# Substitutions in a minibinder against a Mucoraceae lipid transfer protein

The target is a phosphatidylglycerol/phosphatidylinositol transfer protein from Mucoraceae, and the starting design is an 86-residue minibinder.

Target sequence: MIFKLQNLIWSSLLILLTNNVLAEESNVKVSYCGSDNDILSIQELSFEPEFIQPGDDVMIYGSGSLSKDISLGTKIEVVLKYGGTDYYKTTIDYCSFVLEKEIDGDLQCPVHEGALEVAQKVTIPKNIAKGVYTLHLQGKTDEGESIGCADLQATF

Starting design: DEVEELLEEVSEYLKKNGVDPEKYREELYPLFEFVVENKMPNDKSSSRIPVEDDDGKEYQLHIDFVVEDGKVKISDIRLVDLKDLQ

The binder's first strand runs alongside a target strand, with S46 and R48 pairing backbone to backbone with target K89 and D86. From the binder's second helix, L31 rests against target Y87 and Y88, while F34 and V35 meet Y88. In the loop between, binder M40 lies against a target helix at S96, F97, E100 and K101.

None of these binders has been made or assayed, so every structure and outcome is a prediction. Each mutant is built from and compared with the reference, the best design up to that point.

## P41R and S47W

P41R with S47W is expected to weaken the complex greatly. In the reference, P41 grazes target E100, and the S47 hydroxyl hydrogen-bonds to the backbone of target Y87. The mutant cannot be placed reliably. Tryptophan may crowd the paired strands, although P41R could also contribute.

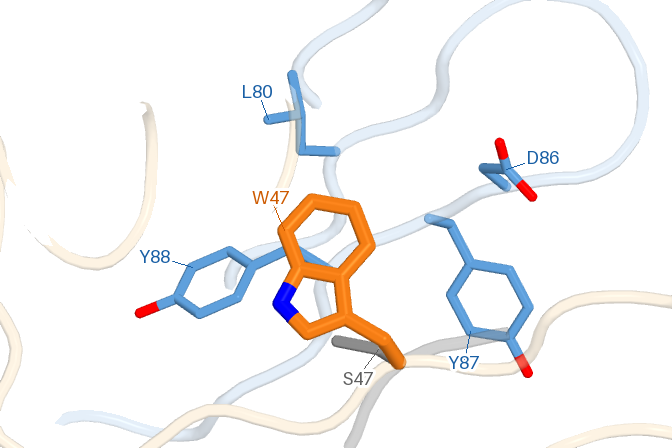
S47W near target D86, Y87 and Y88, with the old side chain gray, the new one orange and target residues blue. In every panel, a dashed line is a polar contact in that particular model; some don't hold up in repeat predictions, and the text doesn't count them.

## L31F

Computed against the reference, L31F is negative for binding. Leucine fits against target Y87 and Y88, whereas the phenylalanine mutant has no dependable binding mode. A rigid ring may suit this space less well than a branched aliphatic chain.

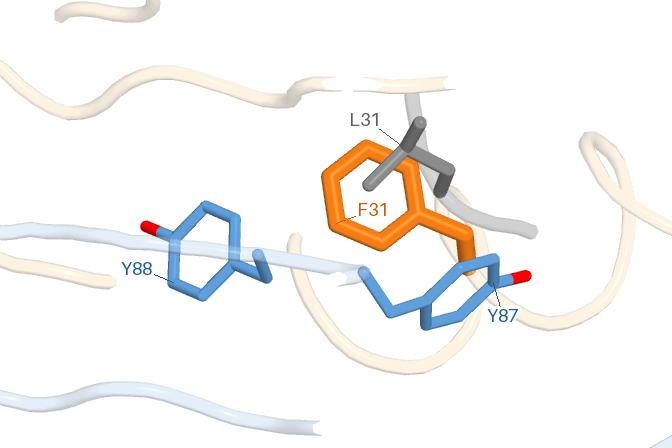
L31F beside target Y87 and Y88.

## L31V

Given L31V, the mutant is expected to fall short of the reference in binding. Its position on the target is uncertain. Valine is hydrophobic but shorter than leucine, so it may not reach both target tyrosines.

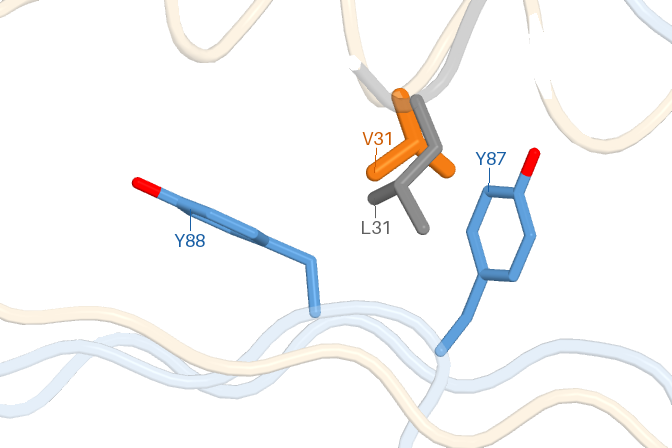
L31V beside target Y87 and Y88.

## P30I and S47R

Against the reference, P30I with S47R likely loses on binding by a wide margin. P30 only brushes target N127, while arginine removes the hydroxyl that bonds to target Y87. No trustworthy arrangement emerges, and neither substitution can be blamed alone.

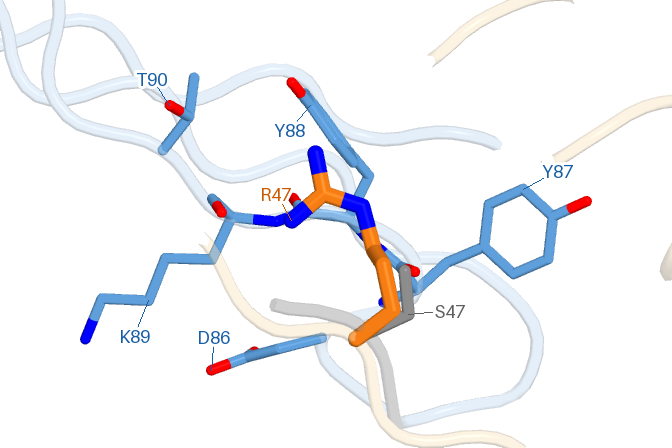
S47R near target D86 through T90, with the mutant overlaid on the earlier design's pose.

## L31Y and F34Y

Together, L31Y and F34Y are expected to weaken the complex sharply. Both original side chains lie against target Y88, and the mutant's docking is unresolved. Adding hydroxyls to this hydrophobic cluster may bury polar groups without partners.

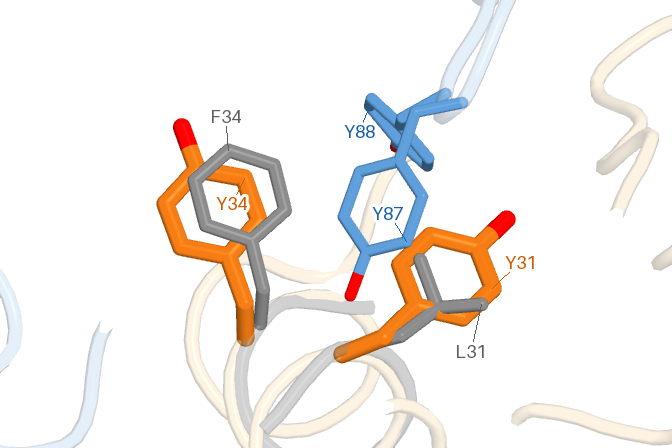
L31Y and F34Y near target Y87 and Y88, with the mutant overlaid on the earlier design's pose.

## I63T and D84E

The computed effect of I63T with D84E is negative for binding. Neither position touches the target consistently in the reference, yet the mutant's placement becomes unreliable. Contacts do not explain this, though threonine at 63 might loosen the binder's own fold.

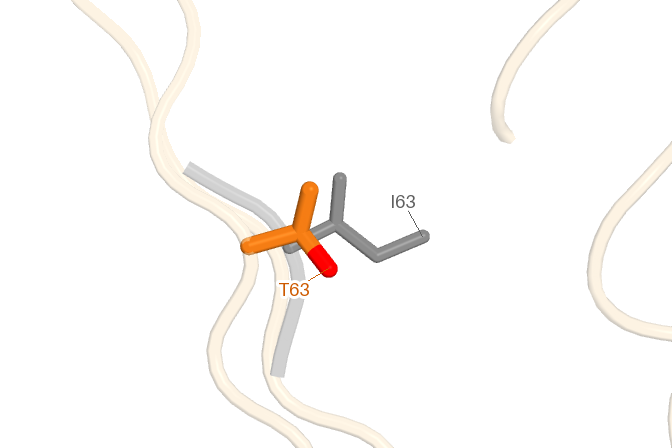
I63T, with no target residue close enough to draw.

## S47L

With S47L, the mutant is expected to bind less well than the reference. Leucine cannot make serine's side-chain hydrogen bond to target Y87, and no convincing pose is found. Tryptophan, arginine and leucine are all larger than serine and lack its hydroxyl, so either size or the lost bond may matter.

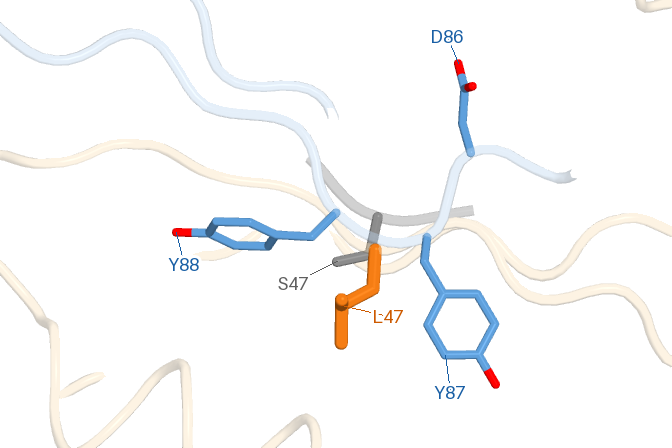
S47L near target D86, Y87 and Y88.

## F34Q

F34Q likely loses heavily to the reference on binding. The phenylalanine ring lies against target Y88, while the glutamine mutant's contacts cannot be assigned with confidence. A flexible polar amide is probably a poor replacement for that nonpolar surface.

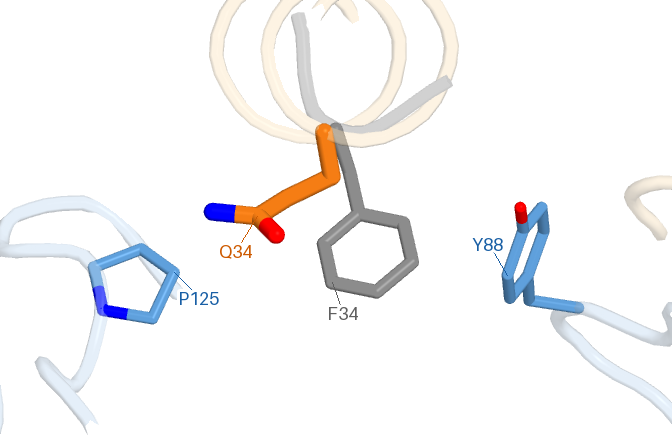
F34Q near target Y88 and P125.

## D43S and K44P

D43S with K44P is expected to strengthen the complex. Where D43 only skims target T90 and T91, S43 hydrogen-bonds to the T91 backbone. P44 keeps the backbone bond to target T90 and may stiffen the loop. Their shares cannot be separated, and both carry forward in the new reference.

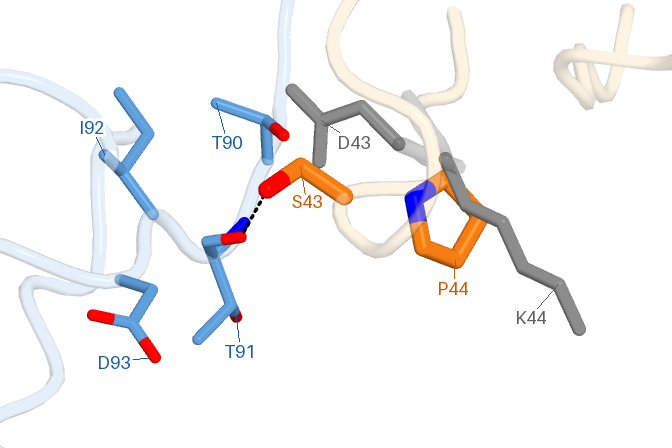
D43S and K44P alongside target T90 through D93.

## R78E and L82K

Computed against this reference, R78E with L82K is positive for binding. Neither position makes lasting contact with the target before or after, although binder Q60 now nestles against target T85. Any benefit is presumably indirect, and the contacts leave it largely unexplained. This mutant becomes the reference.

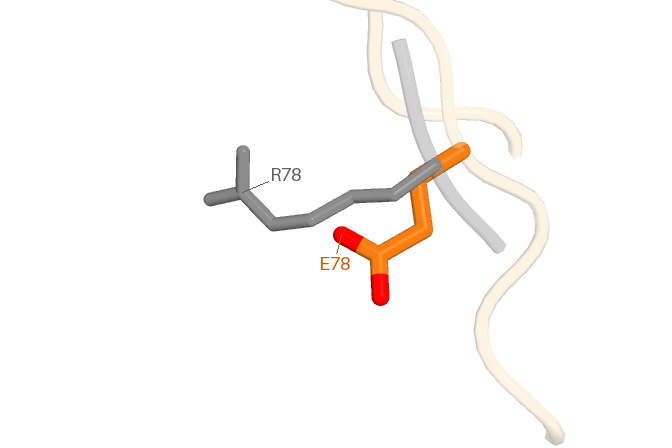
R78E, with no target residue within drawing distance.

## L31K

Given L31K, predicted binding falls far short of the reference. The mutant has no well-defined position on the target. Lysine brings a charge to where leucine meets target Y87 and Y88, and shielding that charge from water is probably costly.

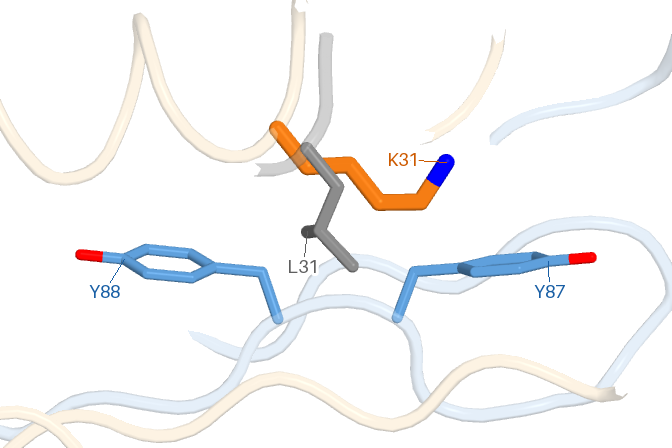
L31K beside target Y87 and Y88.

## L31V, repeated

Against the updated reference, L31V likely loses on binding by a large margin. Here the contacts are resolved: valine touches target Y87 but no longer Y88. Binder I49 also leaves target Y87, and binder Q60 stops resting on target T85. Across the residues tried at 31, leucine's particular length and shape appear to matter.

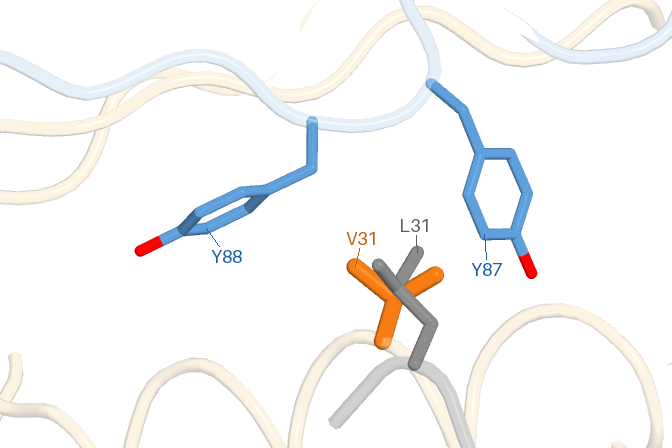
L31V next to target Y87 and Y88.

## K39M and S46P

K39M with S46P is expected to weaken the complex severely. In the reference, K39 and S46 use their backbones to bond to target K101 and K89, respectively. The mutant cannot be docked with certainty. Proline lacks an amide hydrogen and could disrupt strand pairing, but K39M is not ruled out.

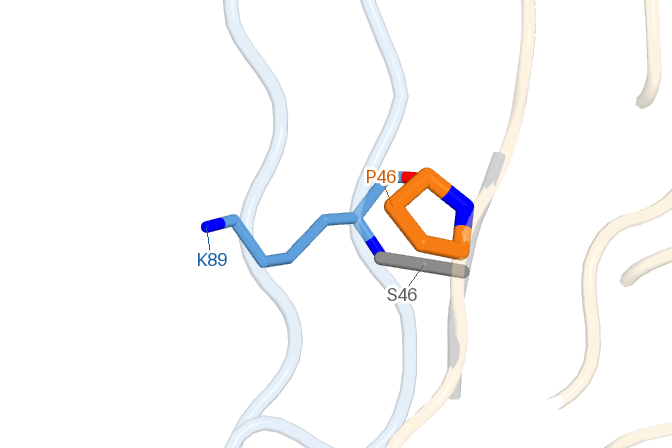
S46P opposite target K89.

## P30I and E33T

The computed outcome of P30I with E33T is roughly flat for binding. Isoleucine touches target N127 as proline does in the reference, while T33 gives up a faint contact with it. Bonds around target Y87 rearrange, and binder L31 loses its side-chain contact there. This tolerance suggests that S47R drove the earlier loss with P30I. The reference stays.

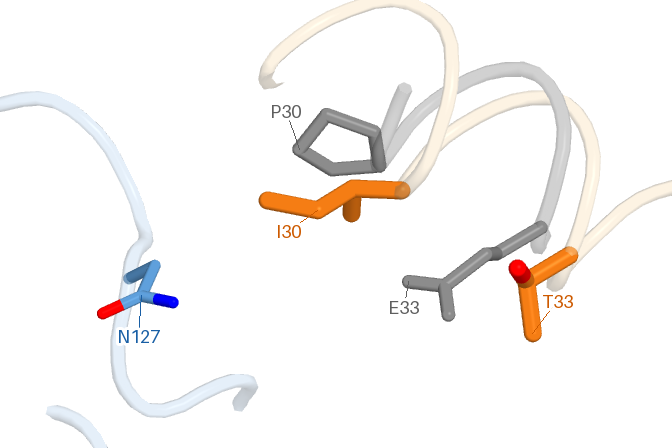
P30I and E33T near target N127.

## F34Y

Given F34Y alone, the mutant is expected to trail the reference in binding. Either ring sits against target Y88, so the contacts do not show why. As with glutamine, a polar group may be unwelcome here, though the retained ring may soften the penalty.

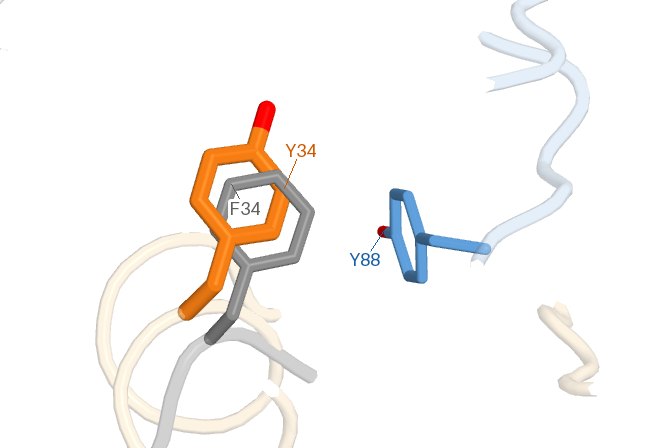
F34Y beside target Y88.

## K39R and S46N

K39R with S46N likely ties with the reference on binding. N46 preserves the backbone pairing with target K89, while R39 loses the bond to target K101 and merely grazes it. Binder L31 gains a backbone bond to target Y87, and binder I49 and Q60 lose their packing contacts. Position 46 seems to depend mainly on its backbone. Neither substitution is kept.

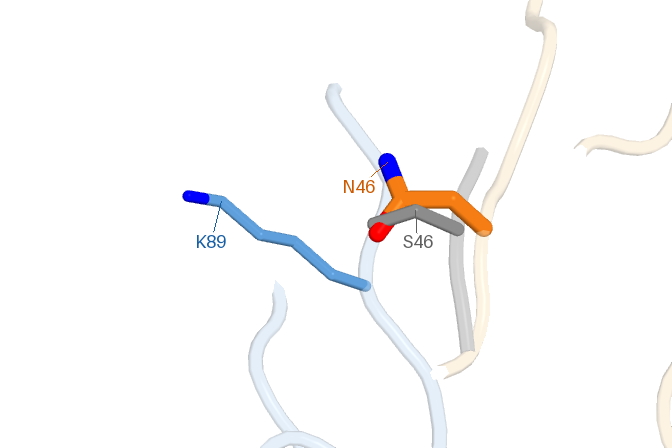
S46N opposite target K89.

## N42S

N42S is expected to strengthen the complex greatly. N42 has no persistent partner on the target, whereas S42 hydrogen-bonds to target E100. The short hydroxyl side chain seems well placed to anchor the loop to this acidic helix residue. Binder L31 also gains a backbone bond to target Y87, while binder M40 and S45 slip off target S96 and T90, respectively. This mutant becomes the reference.

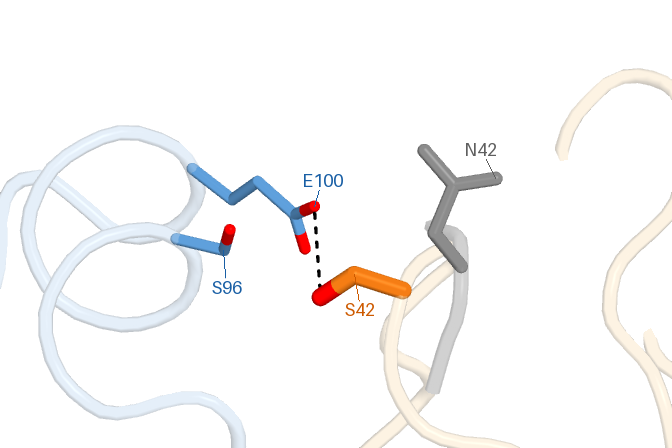
N42S near target S96 and E100, with the old binder overlaid on the new pose.

## I49N

Computed against the reference, I49N is strongly negative for binding. Isoleucine presses against target Y87, but asparagine only brushes Y87 and T85. The K39R/S46N mutant loses this packing at little predicted cost, so introducing a polar amide may matter as much as losing the contact.

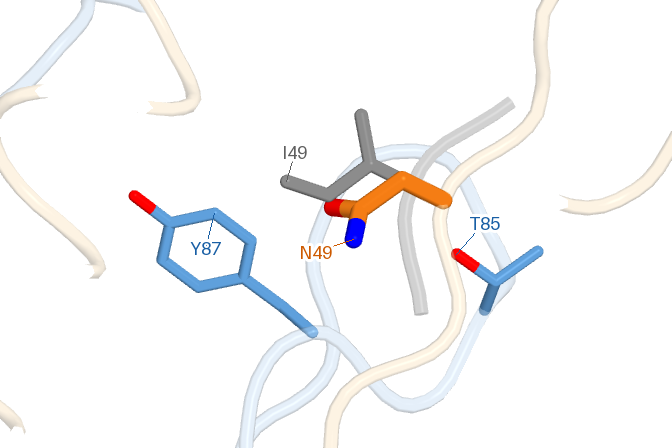
I49N near target T85 and Y87.

## The resulting design

The best design carries N42S, D43S, K44P, R78E and L82K. It is predicted to bind far better than the starting design, with a confidently modelled interface.

Final sequence: DEVEELLEEVSEYLKKNGVDPEKYREELYPLFEFVVENKMPSSPSSSRIPVEDDDGKEYQLHIDFVVEDGKVKISDIELVDKKDLQ

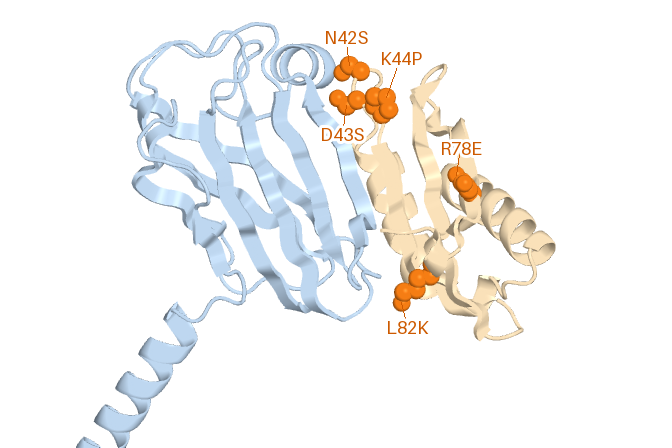
The whole final complex, with the target pale blue, the binder pale orange and side chains that differ from the start as orange spheres.

## What the target wants from a binder

The predictions favor a hydrophobic cluster around target Y87 and Y88: leucine at binder position 31, phenylalanine at 34 and isoleucine at 49. Polar replacements are disfavored at all three, and at 31 so are a shorter chain and an aromatic ring.

They also favor intact backbone pairing of binder 46 and 48 with target K89 and D86. Position 46 appears to accept asparagine, but proline is probably best avoided. At 47, serine is preferred over every bulkier residue tried.

In the binder's loop, the models favor small hydroxyl side chains, with S42 reaching target E100 and S43, tested only alongside P44, reaching the target T91 backbone. Binder M40, never varied, lies against target I92, F97 and K101. Positions 30 and 33 look more forgiving, and the joint preference for E78 and K82 has no direct explanation at the interface.